The target was an AsnC/Lrp ligand binding domain-containing transcription regulator from unclassified Candidatus Bathyarchaeota.

Target sequence: MVSIAYILINMDIGKGSVLTEALKEIPEIKELYNVYGIYDYVVRVEAETIDQLKYIIAKKIRPLNHIKSTLTMIAIE

Starting antibody Fv, each chain numbered sequentially: VH: QVQLQQPGAELVKPGASVKLSCKASGYTFTNHFINWVKQRPGQGLEWIGNIVLAEGLTHYNEKFKNKATLTVDTSSSTAYMQLSSLTSDDSAVYYCANWFMREAYWGQGTLVTVSA VL: DIVMTQAAPSVPVTPGESVSISCRSSKSLVGSFGINFVYWFLQRPGQSPQLLIYRASKRYSGVPDRFSGSGSGTAFTLRISRVEAEDVGVYYCLQDYSLSHTFGAGTKLELK

In silico complex, binder last:
Amino acid sequence: MVSIAYILINMDIGKGSVLTEALKEIPEIKELYNVYGIYDYVVRVEAETIDQLKYIIAKKIRPLNHIKSTLTMIAIE
Amino acid sequence: QVQLQQPGAELVKPGASVKLSCKASGYTFTNHFINWVKQRPGQGLEWIGNIVLAEGLTHYNEKFKNKATLTVDTSSSTAYMQLSSLTSDDSAVYYCANWFMREAYWGQGTLVTVSA
Amino acid sequence: DIVMTQAAPSVPVTPGESVSISCRSSKSLVGSFGINFVYWFLQRPGQSPQLLIYRASKRYSGVPDRFSGSGSGTAFTLRISRVEAEDVGVYYCLQDYSLSHTFGAGTKLELK
């Protein structure tokens, strides 16, 4: 059983390849998509619990350079 | 330049508790979690747990859940580890360290000696 | 927990020779994008550990090119070419694939 979060990411202009390579170095990120719309990327994060999802986001994603803003969606059922 | 500052030594009695500090400095806020690592004399490295400095979120090695308590003072960028109910098995050097993707920084370690 | 096994507790070496240090994991450490989540640290006598290799094969800044890492999945190797006296110490692998990190037991490099 896994808990799932999707994180929508806006990034600094021109930094897409740098941020993408950093995201790929996070073992809990299972999918990464460049998307068309208000946000630039969507990542799927998997963990055993919701508390672990919050931990991963705070420890490994939010500290990354070039992120302007994020929106976190934790899947419930 | 990231620096992790730890006191050099603590002498404590069996049954007591000790609170070890690790002050992080010389960097931006983006590198802010602290791992704690135990090394008994002549032994290997053993991961205790870590804490996210900005939010106080923790994850523990199950072996240490009832021995170690990790806290943080976010205003001073200082992480703490309290070790409870000390025995001679707790005599060790305790490191704080940050490893994240492509970087790692280690404190100099605090030697804890548990002696009657 | 993921077990990290360094089968050799020590390796004697003559200065100028090359040596390899092995680390195996109980679970694959490769992520969804092909990256292996293994660090190698050196602890010289009386010192704190220092980073040598991250992501199984990438040398940390300032680490001499005689150090190299290789391997994938469950088997990883640290190679030291032309060993020098300053390379004496204990070498540890660490996995950061899971949230519960695990060190290998260490391999001591000794000069003969």

All structures and binding outcomes were computed predictions, not measurements.

## Variant 1

Light F33->L with light F37->Y made the modelled interface deteriorate sharply. In the starting design, these CDR-L1 rings lay against target K24, I29, E31 and L32 (F33) and E25, I26 and P27 (F37). The variant had no reliable pose, and neither substitution could be singled out.

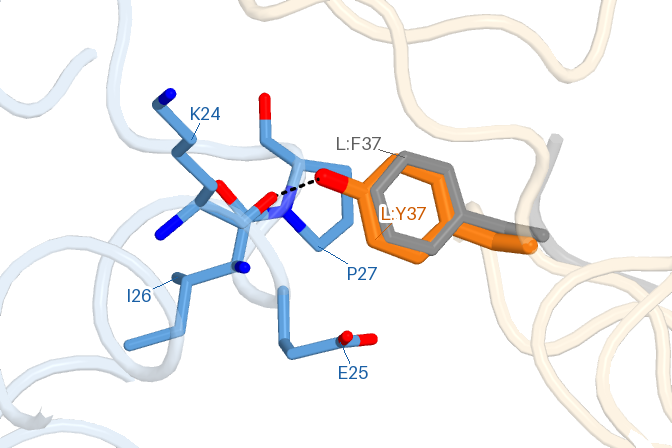
Light F37->Y beside target K24, E25, I26 and P27, with the old side chain gray, the new one orange and target residues blue. Throughout, dashed lines are the polar contacts of just the one model drawn; only those that persist from model to model count as bonds in the text.

## Variant 2

Predicted affinity was higher with heavy N31->K, which became the current lead. Neither asparagine nor lysine at this CDR-H1 position touched the target consistently, so the contacts did not explain the gain.

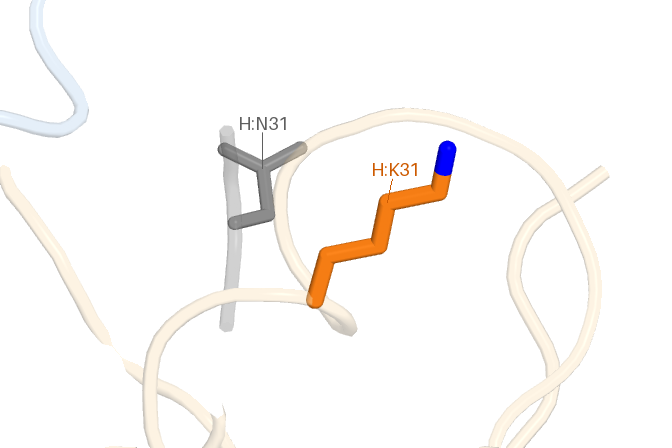
Heavy N31->K, with the old binder laid onto the new pose and no target residue close enough to draw.

## Variant 3

Heavy F100->Q with heavy R102->F, both in CDR-H3, was inferior to the current lead by the score. F100 had packed against target K60 and L64, and R102 had formed a salt bridge with E25. Neither replacement held a contact, and heavy M101 lost target I26. Removing nonpolar packing and a charge pair together plausibly loosened the loop's hold.

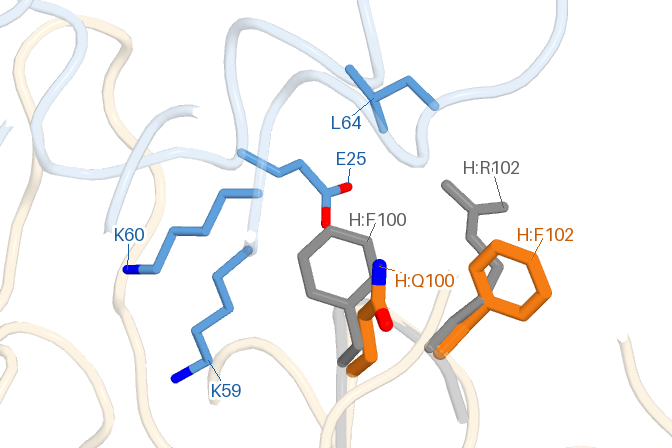
Heavy F100->Q and R102->F with target E25, K59, K60 and L64.

## Variant 4

With heavy F33->A and light F37->L, the modelled interface improved, and both were carried forward. Alanine still touched target K59, while leucine kept P27 but gave up E25. Heavy F100 gained target P63, and heavy R102 lost its salt bridge, which therefore appeared dispensable. The smaller side chains may have let the loops settle differently.

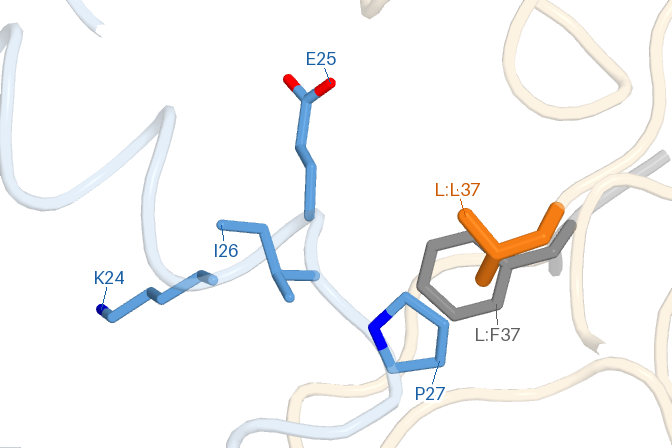
Light F37->L with target K24, E25, I26 and P27.

## Variant 5

Light Y97->F and light L99->Y, in CDR-L3, gave much lower predicted affinity. Position 97 still met target P27, and position 99 still met Q52, Y55 and I56. The unchanged contacts left the drop unexplained, although tyrosine may have been too bulky against that helix.

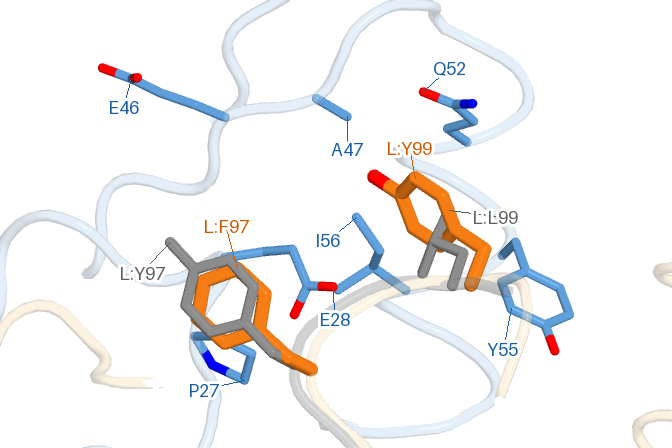
Light L99->Y and Y97->F with target P27, Q52, Y55 and I56.

## Variant 6

Light F33->T alone was far inferior by the score. The ring had spanned target K24, I29, E31 and L32, whereas threonine reached only K24, hydrogen bonding to its backbone. Heavy M101 also lost target E25 and I26. A local hydrogen bond apparently could not replace broad packing from helix to strand.

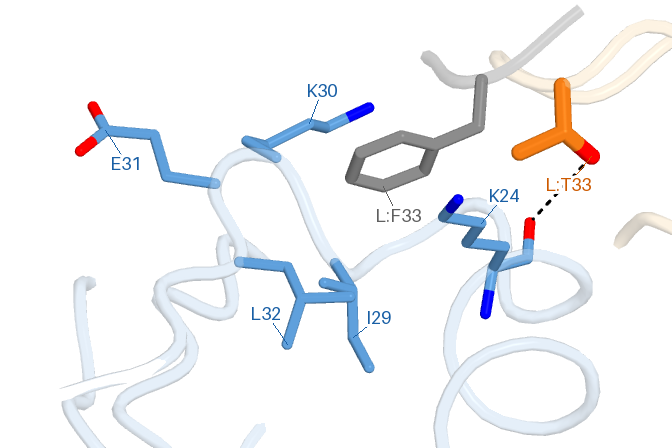
Light F33->T with target K24, I29, E31 and L32.

## Variant 7

Combining light S32->G, F33->W and L99->R lowered predicted affinity steeply. No dependable pose remained in which to assess the former contacts of S32 with target K30, F33 with the K24 to L32 patch, or L99 with Q52, Y55 and I56. Added flexibility, a larger ring or a charge at a packing site could each have contributed.

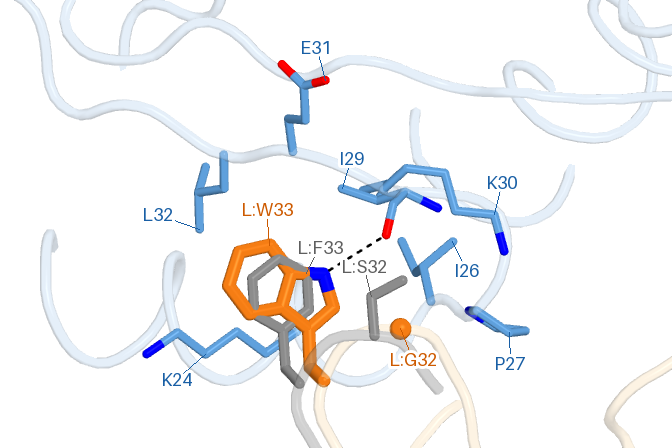
Light F33->W and S32->G with target K24, I29, K30, E31 and L32.

## Variant 8

Light Y97->L left predicted affinity essentially unchanged, and the current lead kept tyrosine. Leucine also packed against target P27, while light S32 gained hydrogen bonds to the backbone of P27 and I29. Neither ring nor hydroxyl seemed essential, making light L99->Y the likelier cause of the drop in variant 5.

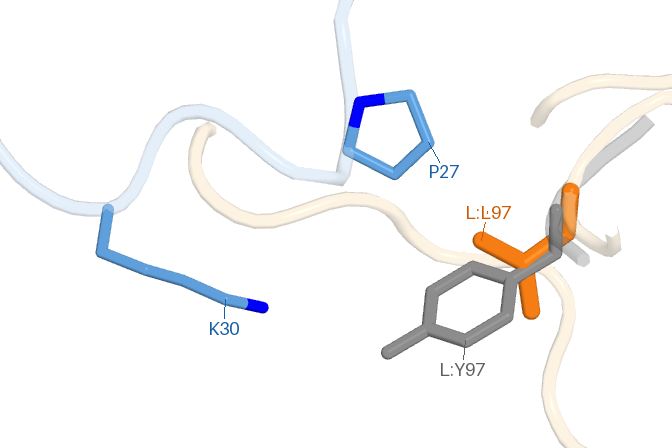
Light Y97->L with target P27 and K30.

## Variant 9

The modelled interface deteriorated with heavy K31->V, N50->V and L57->V. K31, which touched target P63 in the current lead, lost that contact as valine, and heavy F100 lost it too. In CDR-H2, both valines packed against target Y55, but the hydrogen bond from N50 was gone. New contacts from heavy H32 to target K59 and P63 apparently did not compensate.

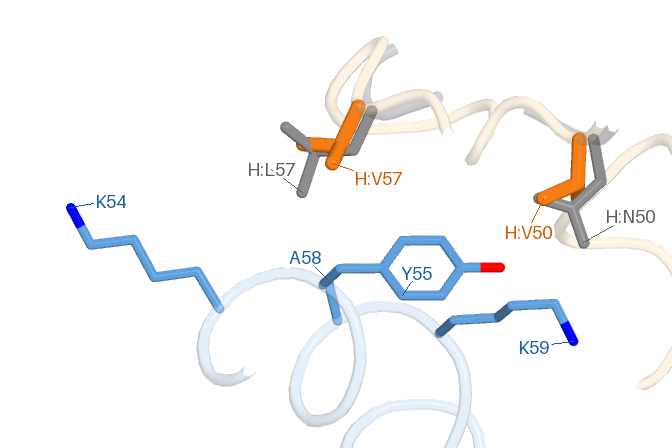
Heavy N50->V and L57->V with target K54, Y55, A58 and K59.

## Variant 10

Heavy H32->Y, heavy R102->E and light L37->K together lowered predicted affinity. Yet tyrosine newly reached target P63, and lysine kept P27 while adding a salt bridge to E25. Position 102 made no steady contact before or after. The contacts did not account for the loss, though the new glutamate may have been repelled by target E25.

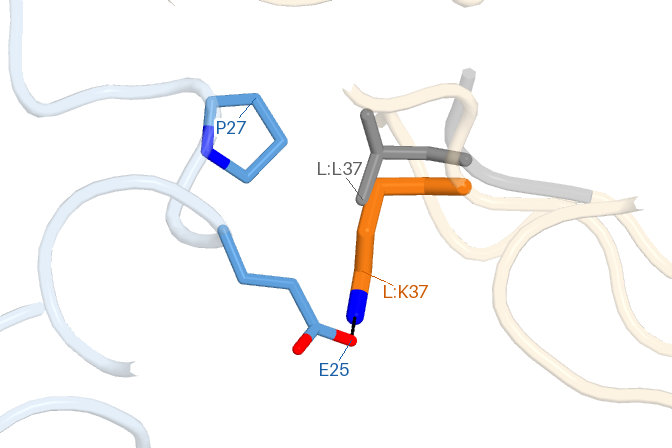
Light L37->K with target E25 and P27.

## Variant 11

Heavy K31->W, heavy L57->V and light I35->K produced a far inferior variant by the score. The original residues had touched, respectively, target P63, Y55, and the K24 and E25 pair. Lysine beside target K24 might have been unfavorable, but with no trustworthy pose the cause remained uncertain.

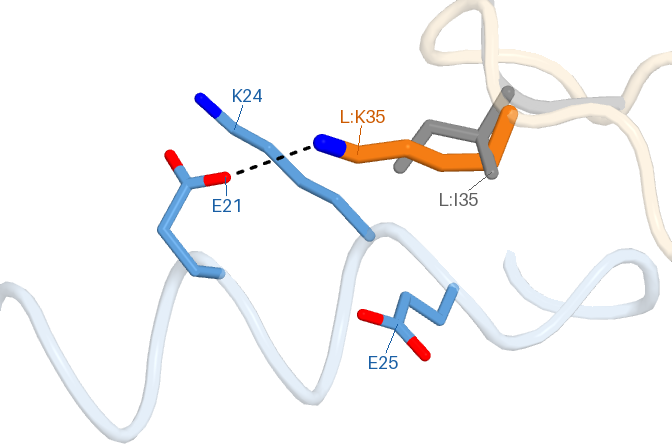
Light I35->K with target E21, K24 and E25.

## Variant 12

Predicted affinity was lower with light Y97->H. Histidine only grazed target P27 and E28, whereas tyrosine, phenylalanine and leucine had all packed against P27. The proline's nonpolar ring probably suited a more hydrophobic partner.

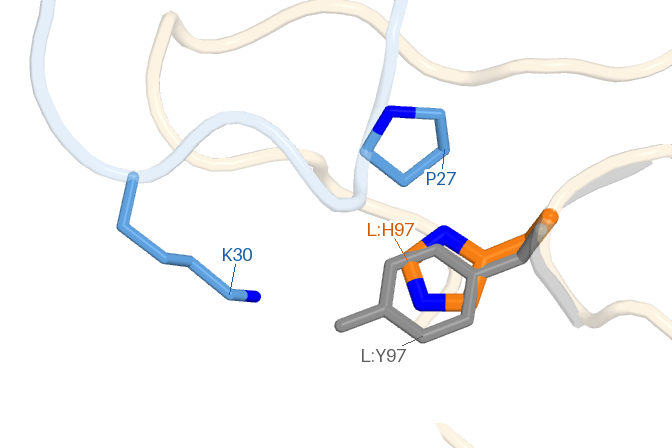
Light Y97->H with target P27 and K30.

## Variant 13

Heavy L53->P, heavy M101->Q and light I35->V were jointly superior by the score and formed the new current lead. Glutamine traded methionine's packing on target A22, E25 and I26 for a hydrogen bond to the A22 backbone. Valine kept E25 but lost K24, and heavy K31 gained a hydrogen bond to target N65. Position 53 made no steady contact, though proline may have stiffened CDR-H2. No substitution could be credited alone.

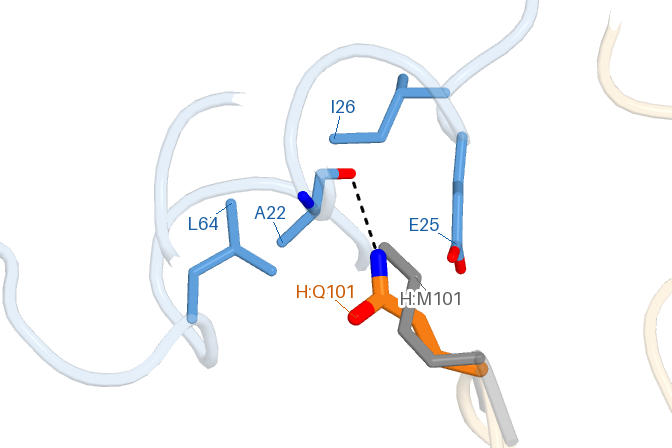
Heavy M101->Q with target A22, E25, I26 and L64.

## Variant 14

Heavy V52->R with heavy F100->I caused a large deterioration in the modelled interface, leaving no credible pose. V52 had fitted against target Y55, A58 and K59, and F100 against K60, P63 and L64. Arginine could have been crowded or repelled near K59 and R62, and isoleucine may have lacked the ring's reach.

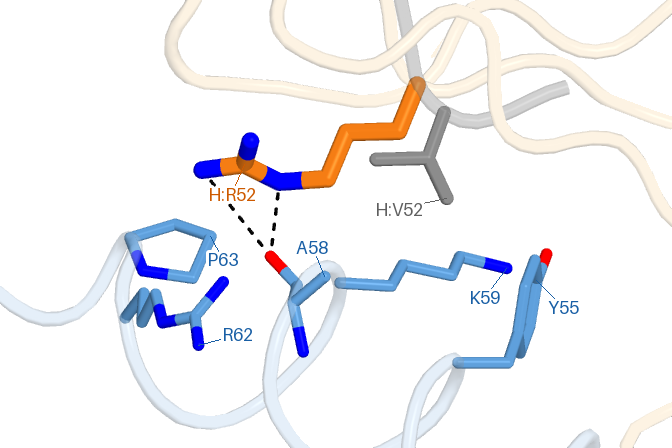
Heavy V52->R with target Y55, A58, K59, R62 and P63.

## Variant 15

With heavy N50->Q, light Y97->F and light L99->M, predicted affinity was lower. Glutamine kept the hydrogen bond to target Y55 and added one to K59, as did light H101, while heavy K31 bonded to the P63 backbone. Phenylalanine retained target P27, but methionine kept only Q52 and Y55. Losing I56 may have outweighed the polar gains.

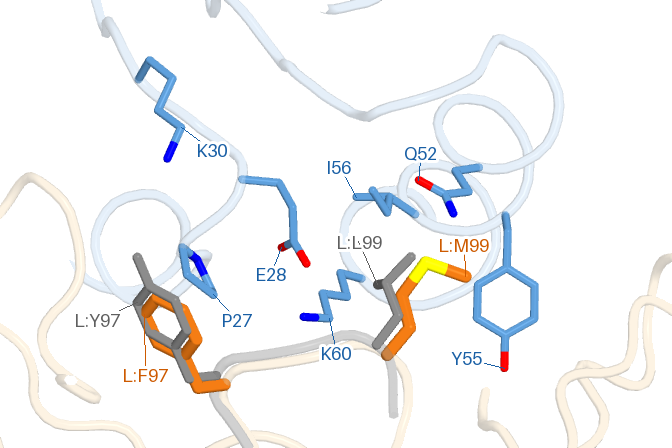
Light L99->M and Y97->F with target P27, Q52, Y55 and I56.

## Final design and target preferences

Variant 13 was the best overall, with a confidently modelled interface and much higher predicted affinity than the start. It carried heavy N31->K, F33->A, L53->P and M101->Q, and light I35->V and F37->L.

Final sequence: VH: QVQLQQPGAELVKPGASVKLSCKASGYTFTKHAINWVKQRPGQGLEWIGNIVPAEGLTHYNEKFKNKATLTVDTSSSTAYMQLSSLTSDDSAVYYCANWFQREAYWGQGTLVTVSA VL: DIVMTQAAPSVPVTPGESVSISCRSSKSLVGSFGVNLVYWFLQRPGQSPQLLIYRASKRYSGVPDRFSGSGSGTAFTLRISRVEAEDVGVYYCLQDYSLSHTFGAGTKLELK

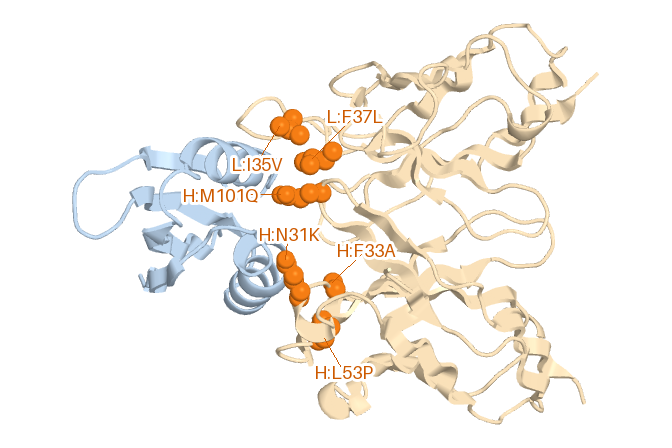
The final complex, with the target pale blue, the binder pale orange and side chains that differ from the start as orange spheres.

The predictions favored phenylalanine at light 33, spanning target K24, I29, E31 and L32, and tyrosine or leucine at light 97 against P27. Combined substitutions gave less direct support for leucine at light 99, and for heavy N50, V52 and L57 around target Y55, with heavy F100 covering K60, P63 and L64.

Lysine was preferred to asparagine at heavy 31, and the best design paired heavy Q101 with the target A22 backbone. Small or aliphatic residues sufficed at heavy 33, light 35 and light 37. Salt bridges from heavy E55 to target R62 and light R55 to E25 were present in both the starting and final designs but went untested.

The predictions argued against threonine at light 33, histidine at light 97 and, less certainly, added bulk or charge at light 99 and heavy 52. Overall, they favored preserving well-fitted nonpolar packing over adding hydrogen bonds or salt bridges alone.